# Redesigning a nanobody against a four-helix bundle

The target is a four-helix bundle protein from a Planctomycetota bacterium.

Target sequence: MASDGFRGLMVWQRSMDAAELVHSLSRSFPKDELYGMVSQLRRASTSVPMNIAEGYKRRRYKKDYVKFLIMAHGSEAEMETALELCVRFKYVDAERGSKLIAEYDEIGRMLSSLIDKIDGA

Starting nanobody, numbered sequentially: EVQLVESGGGLVQPGGSLRLSCAASGGDFSTGAMGWFRQAPGKEREFVAAILGRIDLGAYADSVKGRFTISADNSKNTAYLQMNSLKPEDTAVYYCAKFTRGRWADWGQGTLVTVSS

The predicted pose of the binder on its target:
């Protein structure tokens, strides 16, 4: 665990778990959303951990690490909005939607905290 | 590494119910996701349901939505799949799996469910 590189980061692990659940949840969305909302959700949700991992591998250059973490944070915010839309479109019930939105909000806070630590804040 | 043992399979008539259990040992049950997959003879293994136990959030394949319920009991390190309104098409070997560090890393041996009159 401690020697796992980016796989040891809790924010990476939680974003991977969330992405898996988004993938599973979107399997039941209407077929006419396959290239719309489903594609957007899966792209944004996978982008979060991918940017964390890339930033980590570039971490000897603090600006690069921060740049990719900011990109991950942007994708996390995209997920919050997309999930709110899914609830409005009734693809996800309000209870499940709110749980997953809250999970992404927490991931966002973890990203902000990590960025602050790297910037010396 | 997590060791997973499924139980609760059996023969049931169409319209009946079964509850599958997946007991986990050797790891932190409350992190990551638990899932159920199934494989019918001659077919590829397919996703059935997953739960992110830490926030009690489940997701389901379209074919089982409304009939199956996934749950977790962290105190017993056990995930459950409640299967209601069973159909012959649900006949398969059901596998429990644990999602850890970005992949479905650990798998049980499977438990057979047969839905037949």
């Amino acid at each position: 665990m401690a020697s796992d590189g980016f796989r040891g980061l809790m924010v990476w692990q939680r974003s991977m778990d969330a992405a898996e659940l988004v993938h599973s949840l979107s399997r039941s969305f209407p077929k006419d959303e396959l290239y719309g909302m489903v594609s957007q959700l899966r792209r944004a949700s996978t982008s979060v951990p991918m940017n964390i991992a890339e930033g980590y591998k570039r971490r000897r250059y603090k600006k690069d690490y921060v740049k990719f973490l900011i990109m991950a944070h942007g994708s996390e915010a995209e997920m919050e909005t997309a999930l709110e839309l899914c609830v409005r479109f009734k693809y996800v019930d309000a209870e499940r939607g709110s749980k997953l939105i809250a999970e992404y909000d927490e991931i966002g806070r973890m990203l902000s905290s990590l960025i602050d630590k790297i910037d010396g804040a | 590494e997590v060791q997973l043992v499924e139980s609760g399979g059996g023969l049931v008539q169409p319209g009946g119910s079964l509850r599958l259990s997946c007991a986990a040992s050797g790891g932190d049950f409350s992190t990551g996701a638990m899932g159920w997959f199934r494989q019918a003879p001659g077919k590829e293994r397919e996703f059935v349901a997953a739960i992110l136990g830490r926030i009690d959030l489940g997701a389901y394949a379209d074919s089982v939505k409304g009939r199956f319920t996934i749950s977790a009991d962290n105190s017993k390190n056990t995930a459950y799949l409640q299967m209601n309104s069973l159909k012959p098409e649900d006949t398969a070997v059901y596998y429990c799996a644990k999602f850890t560090r970005g992949r479905w890393a650990d798998w049980g041996q499977g438990t057979l469910v047969t839905v037949s009159s």

The structures and binding effects described here are model predictions, and experiments might show something different.

## Trial 1: Leu57 and Arg101

The nanobody received phenylalanine in place of Leu57 in CDR2 and tryptophan in place of Arg101 in CDR3. Leu57 had rested against the target's Leu21, Arg96 and Leu100, while Arg101 had touched its Met1 and formed a salt bridge with its Asp4.

The pair was predicted to be strongly deleterious. Phe57 added a contact with the target's Leu25, and Trp101 lay against its Met1, Ala2, Arg7 and Trp12. Losing the salt bridge may have outweighed this packing, though the two replacements could not be judged separately.

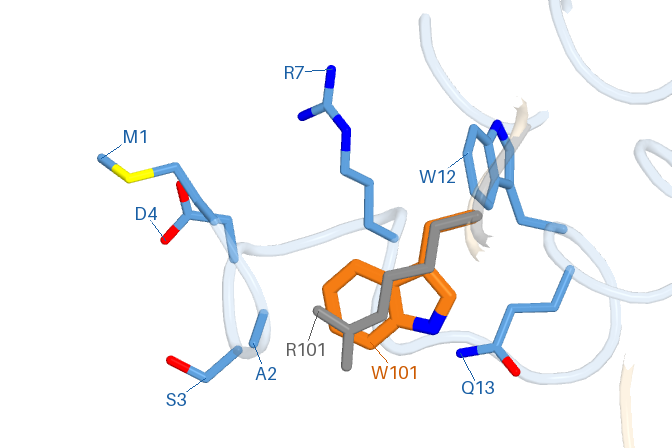
Tryptophan (orange) in place of the nanobody's Arg101 (gray), with target residues including Met1, Asp4, Arg7 and Trp12 in blue. Only one of the repeated predictions is pictured each time, with dashes for its possible hydrogen bonds; only those that persist from model to model count as bonds in the text.

## Trial 2: Gly32 and Asp56

This trial put threonine in place of Gly32 in CDR1 and serine in place of Asp56 in CDR2. The glycine had made a backbone hydrogen bond to the target's Asp17. The aspartate had held the target's Lys99 through a backbone hydrogen bond and a salt bridge.

The change was predicted to destabilize the complex severely, leaving no reliable binding arrangement. Threonine may have crowded the backbone contact, and serine lacks aspartate's charge, but either could have been responsible.

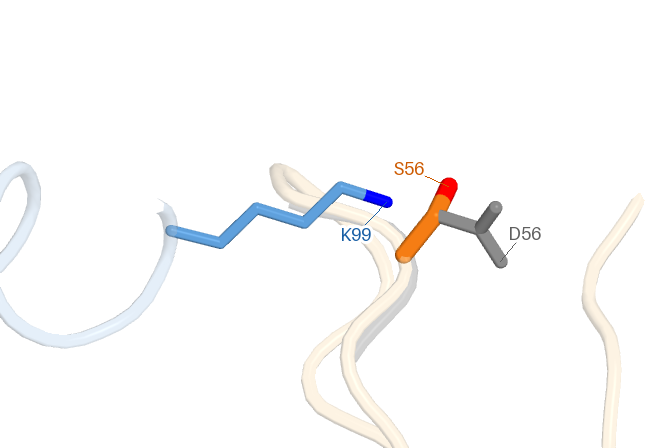
Serine in place of the nanobody's Asp56, with the target's Lys99.

## Trial 3: Gly32 and Gly58

Next came proline in place of Gly32 and lysine in place of Gly58 in CDR2. These glycines had made backbone hydrogen bonds to the target's Asp17 and Arg96, respectively.

Together they were predicted to be very harmful, and the nanobody's position became uncertain. Glycine permits backbone shapes that other residues resist, so either replacement might have distorted its loop.

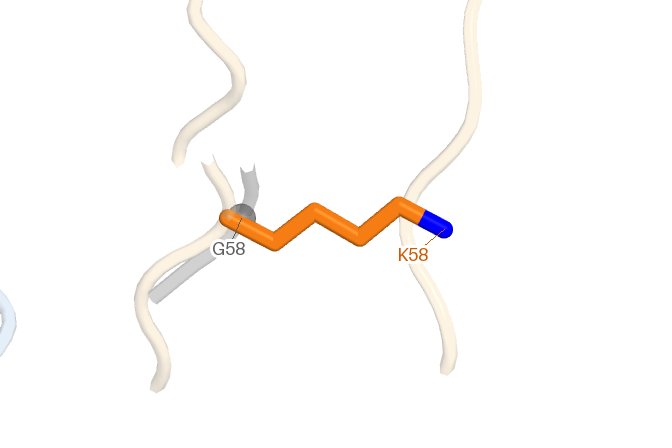
Lysine in place of the nanobody's Gly58, overlaid on the earlier pose, with no target residue near enough to draw.

## Trial 4: Ile55

Glutamine went in place of Ile55, a CDR2 residue that had leaned against the target's Lys99 and Glu103.

This was predicted to be highly deleterious, with no dependable model of the complex. Although both target residues are charged, their side chains have nonpolar stems, which isoleucine probably covered better than polar glutamine could.

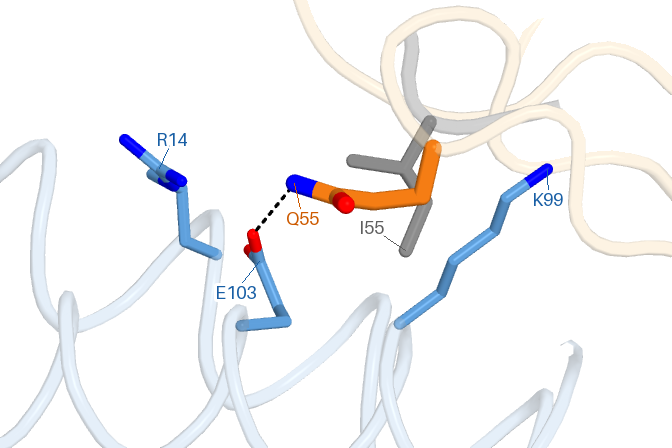
Glutamine in place of the nanobody's Ile55, with the target's Arg14, Lys99 and Glu103.

## Trial 5: Leu57

The single replacement here was tryptophan in place of Leu57, which had sat among the target's Leu21, Arg96 and Leu100.

It was predicted to destabilize the complex greatly, and no convincing placement emerged. The site is largely hydrophobic, but tryptophan's rigid double ring may have been too big for the space between the target's helices.

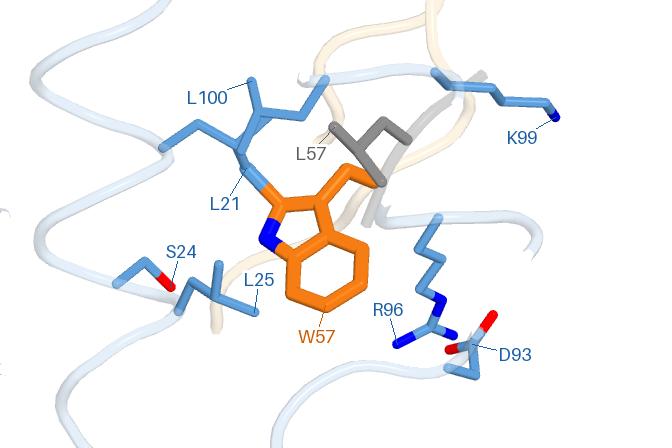
Tryptophan in place of the nanobody's Leu57, with target residues including Leu21, Leu25, Arg96 and Leu100.

## Trial 6: Phe99 and Arg101

CDR3 took arginine in place of Phe99 and glutamate in place of Arg101. Phe99 had covered the target's Asp17 and Glu20, and Arg101 had contacted its Met1 and Asp4.

The combination was predicted to be severely harmful, and the binding geometry was left unresolved. Removing the aromatic ring could have cost packing, while glutamate might have been repelled by the target's Asp4.

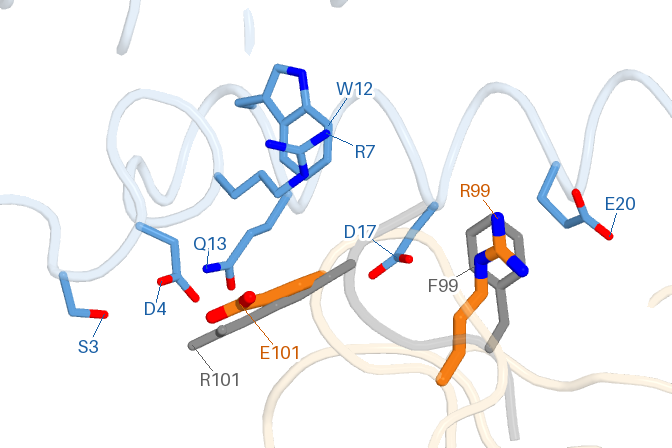
Arginine in place of the nanobody's Phe99 and glutamate in place of its Arg101, with target residues including Asp4, Arg7, Asp17 and Glu20.

## Trial 7: Phe99

With glutamine in place of Phe99, this trial changed only the ring lying over the target's Asp17 and Glu20.

The effect was predicted to be strongly deleterious, and the nanobody could not be placed reliably. Glutamine can donate hydrogen bonds to acidic residues, but the broad face of phenylalanine apparently mattered more.

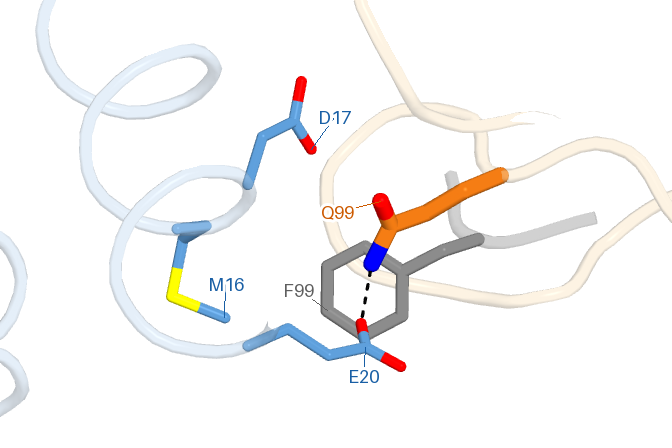
Glutamine in place of the nanobody's Phe99, with the target's Met16, Asp17 and Glu20.

## Trial 8: Ile55

Valine in place of Ile55 trimmed a single carbon from the side chain touching the target's Lys99 and Glu103.

The replacement was predicted to be very harmful, yielding no trustworthy pose. Valine keeps isoleucine's branching and nonpolar character, so reach may have been the issue, although the contacts hardly explain so large an effect.

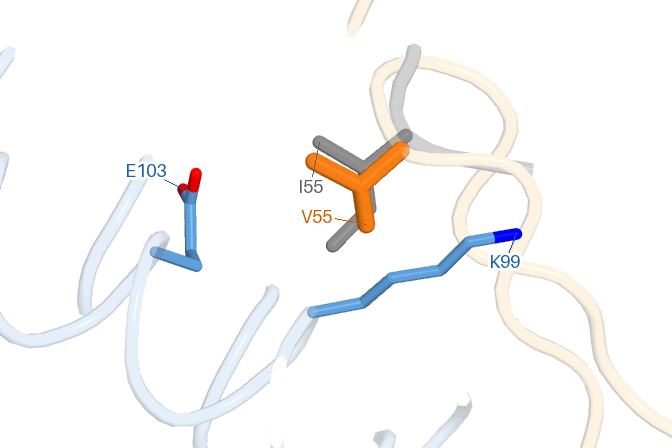
Valine in place of the nanobody's Ile55, with the target's Lys99 and Glu103.

## Trial 9: Phe99

Tryptophan in place of Phe99 enlarged the aromatic group that had faced the target's Asp17 and Glu20.

This was predicted to destabilize the complex sharply, and no clear binding mode remained. Aromatic character alone was evidently insufficient, suggesting that the site also selects for size and shape.

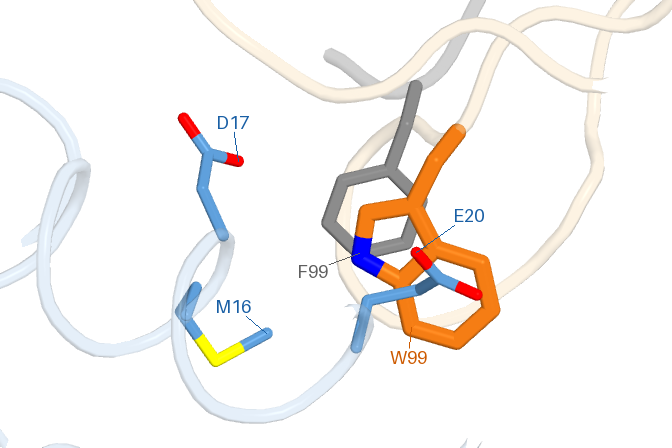
Tryptophan in place of the nanobody's Phe99, with the target's Met16, Asp17 and Glu20.

## Trial 10: Leu52

In CDR2, serine went in place of Leu52, which had pressed against the target's Asp17 and Leu21.

Serine was predicted to be highly deleterious, with the docking left in doubt. A small polar side chain probably could not cover the target's Leu21 as leucine had. The starting nanobody remained the best design so far.

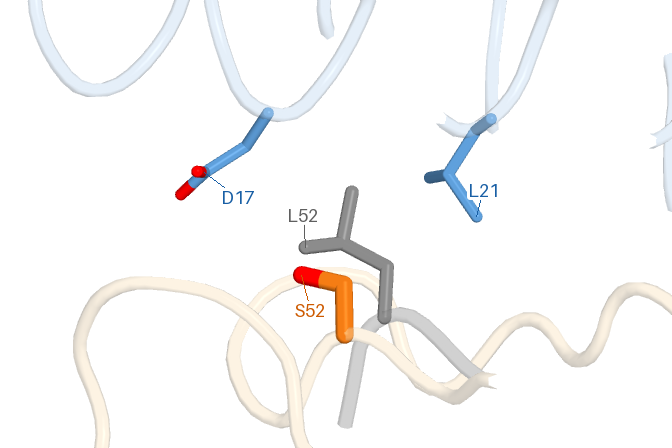
Serine in place of the nanobody's Leu52, with the target's Asp17 and Leu21.

## Trial 11: Gly53 and Leu57

CDR2 received leucine in place of Gly53 and phenylalanine in place of Leu57. Gly53 had made no consistent contact with the target, whereas Leu57 had touched its Leu21, Arg96 and Leu100.

The pair was predicted to be beneficial, and both replacements were carried forward. Phe57 kept leucine's partners and added the target's Leu25, while Leu53 made no lasting contact. The nanobody's Arg54 and Ile55 gained packing against the target's Arg14 and Leu100, respectively, although its Asp56 lost both links to the target's Lys99.

Fuller hydrophobic packing may explain the gain, but Leu53 could also have reshaped the loop. Since Phe57 appeared in trial 1 too, either Trp101 was the liability there or Leu53 supplied something important here.

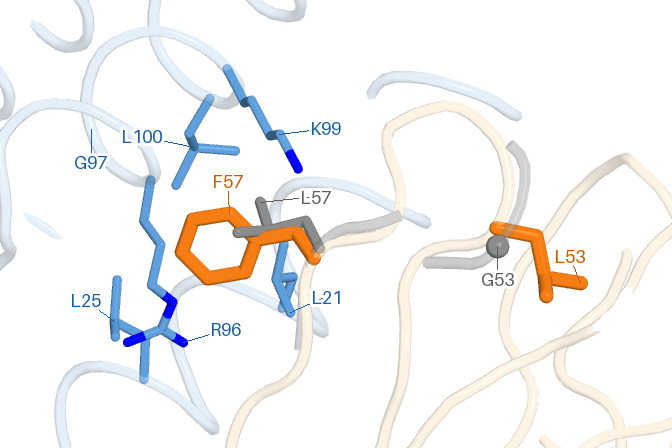
Leucine in place of the nanobody's Gly53 and phenylalanine in place of its Leu57, with target residues including Leu21, Leu25, Arg96 and Leu100.

## Trial 12: Phe57

The updated nanobody took methionine in place of Phe57, whose ring had contacted the target's Leu21, Leu25, Arg96 and Leu100.

Methionine was predicted to stabilize the complex, and this became the best design so far. Met57 kept the same partners, and the nanobody's Ile55 and Asp56 gained backbone hydrogen bonds to the target's Lys99. A flexible hydrophobic chain may have filled the site while letting the loop settle more comfortably than a rigid ring allowed.

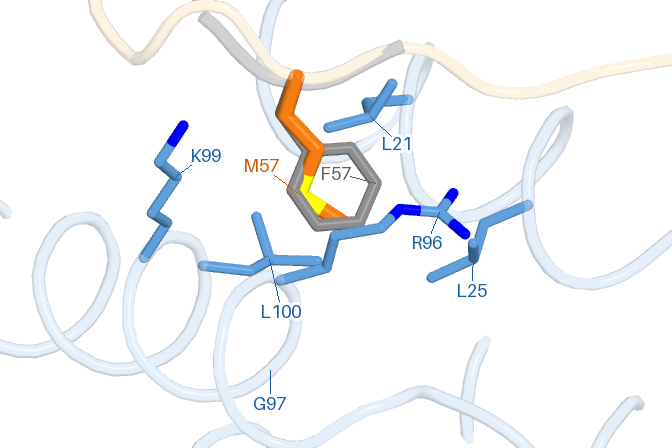
Methionine in place of the nanobody's Phe57, with target residues including Leu21, Leu25, Arg96 and Leu100.

## Trial 13: Gly32 and Asp56

This trial combined leucine in place of Gly32 with leucine in place of Asp56. By now Gly32 only grazed the target's Asp17, and Asp56 made a backbone hydrogen bond to its Lys99.

The two were predicted to be severely harmful, leaving the nanobody without a well-defined position. There may have been little room at position 32, but that glycine was never replaced alone, so the cause stayed open.

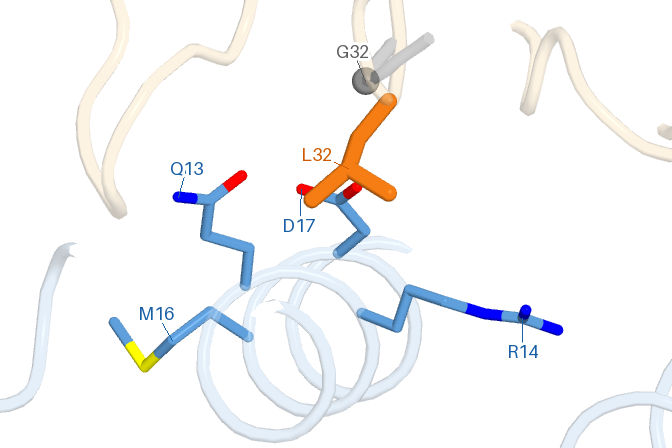
Leucine in place of the nanobody's Gly32, overlaid on the earlier pose, with the target's Gln13, Arg14, Met16 and Asp17.

## Trial 14: Leu52 and Phe99

Aspartate in place of Leu52 was paired with valine in place of Phe99. The leucine had touched the target's Asp17 and Leu21, and the phenylalanine its Met16, Asp17 and Glu20.

This variant was predicted to be strongly deleterious and gave no credible arrangement. Aspartate would bring a negative charge near the target's Asp17, and valine offers less surface than phenylalanine. Either or both might have mattered.

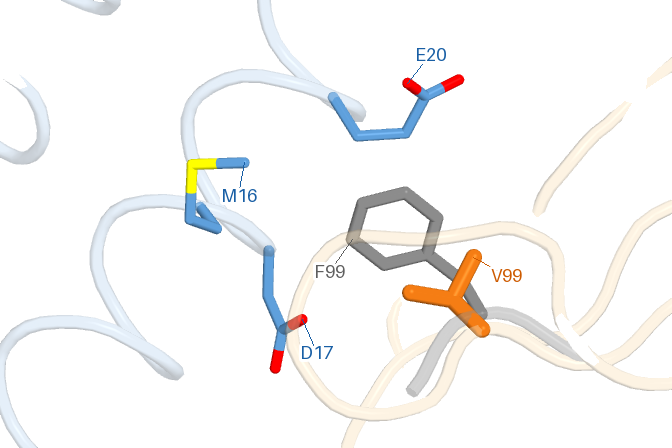
Valine in place of the nanobody's Phe99, overlaid on the earlier pose, with the target's Met16, Asp17 and Glu20.

## Trial 15: Leu52 and Ala59

Here CDR2 carried asparagine in place of Leu52 and proline in place of Ala59. Leu52 had met the target's Asp17 and Leu21, while Ala59 had nestled against its Ser24 and Leu25.

These replacements were predicted to destabilize the complex greatly, and its geometry became unreliable. Polar asparagine may have suited the target's Leu21 poorly, or proline may have strained the nanobody's backbone.

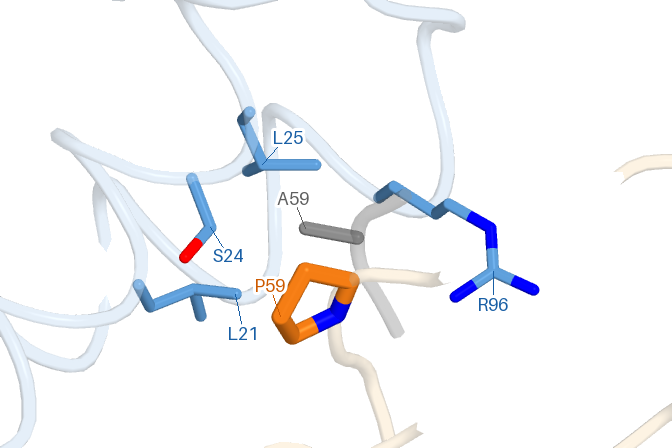
Proline in place of the nanobody's Ala59, with the target's Leu21, Ser24, Leu25 and Arg96.

## Trial 16: Phe99

Lysine went in place of the nanobody's Phe99, which had lain across the target's Met16, Asp17 and Glu20.

It was predicted to be harmful. The new lysine formed salt bridges with the target's Asp17 and Glu20, and others appeared between the nanobody's Asp56 and the target's Lys99, and between its Asp62 and the target's Arg27. However, the ring's packing disappeared, the nanobody's Phe47 left the target's Ser24, and its Ile55 left the target's Lys99. Charge pairing, which competes with water, apparently could not repay the lost packing.

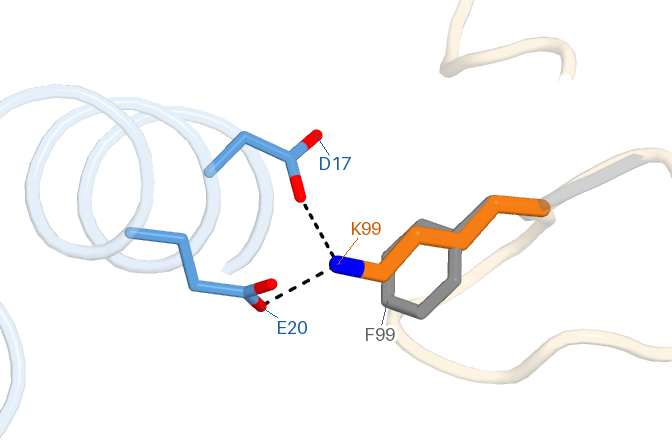
Lysine in place of the nanobody's Phe99, with the earlier nanobody overlaid on the new pose beside the target's Asp17 and Glu20.

## Trial 17: Leu52 and Ile55

The nanobody received alanine in place of Leu52 and threonine in place of Ile55. Leu52 had contacted the target's Asp17 and Leu21. Ile55 had lain against its Lys99, Leu100 and Glu103, with a backbone hydrogen bond to that lysine.

The pair was predicted to be highly deleterious, with no settled pose. Both replacements removed nonpolar bulk, a plausible cause given the earlier single replacements at these positions.

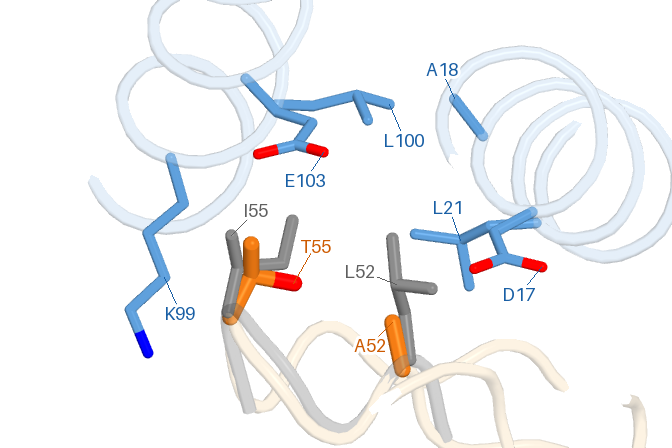
Alanine in place of the nanobody's Leu52 and threonine in place of its Ile55, overlaid on the earlier pose, with target residues including Asp17, Leu21, Lys99 and Glu103.

## Trial 18: Ala33

In CDR1, leucine went in place of Ala33, which had made no consistent contact with the target.

This was predicted to be strongly beneficial, and it was kept. Leu33 reached the target's Asp17, Glu20 and Leu21, while the nanobody's Leu52 gave up its contact with that aspartate. The longer side chain probably filled space that alanine had left empty, covering the target's leucine and the nonpolar parts of its acidic neighbors.

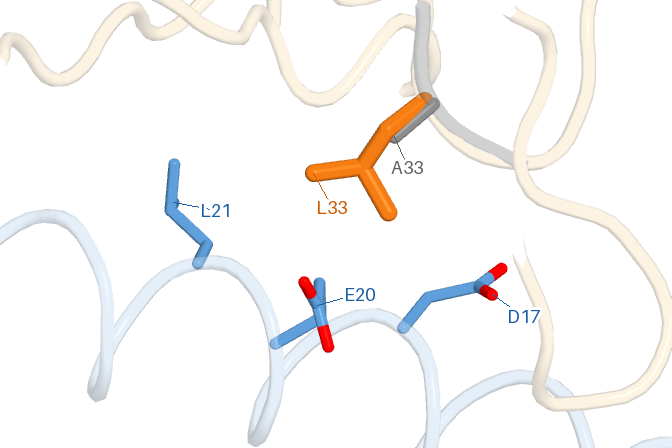
Leucine in place of the nanobody's Ala33, with the target's Asp17, Glu20 and Leu21.

## What this target wants from a binder

The best design overall came from trial 18 and was predicted to be far better than the start. It carried leucine in place of Ala33, leucine in place of Gly53 and methionine in place of Leu57.

Final nanobody: EVQLVESGGGLVQPGGSLRLSCAASGGDFSTGLMGWFRQAPGKEREFVAAILLRIDMGAYADSVKGRFTISADNSKNTAYLQMNSLKPEDTAVYYCAKFTRGRWADWGQGTLVTVSS

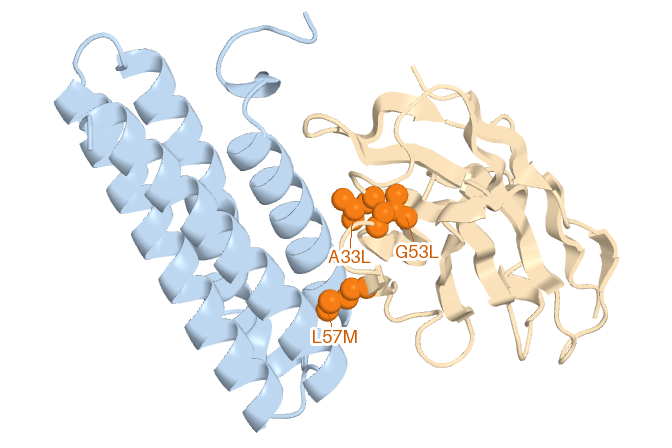
The whole final complex, with the target in pale blue, the nanobody in pale orange and the side chains that differ from the start as orange spheres.

The predictions favor well-fitted hydrophobic side chains, even beside charged target residues. On the nanobody, that means leucines at 33 and 52 over the target's Leu21, methionine at 57 among its Leu21, Leu25, Arg96 and Leu100, isoleucine at 55 against its Lys99, Leu100 and Glu103, and phenylalanine at 99 across its Met16, Asp17 and Glu20. The nanobody's Leu53 came along without an isolated effect.

In the final model, the nanobody's Gly32 and Gly58 made backbone hydrogen bonds to the target's Asp17 and Arg96, and its Arg101 and Trp104 made hydrogen bonds to the target's Arg7 backbone and Glu20. Its Phe47 and Ala59 flanked the target's Ser24. Keeping these looks prudent, though none was tested alone.

The predictions disfavor smaller or polar residues at nanobody positions 52 and 55, tryptophan at 57 or 99, and trading the ring at 99 for salt bridges. They most clearly favor preserving the existing packing and extending it into unfilled space beside the target's Leu21.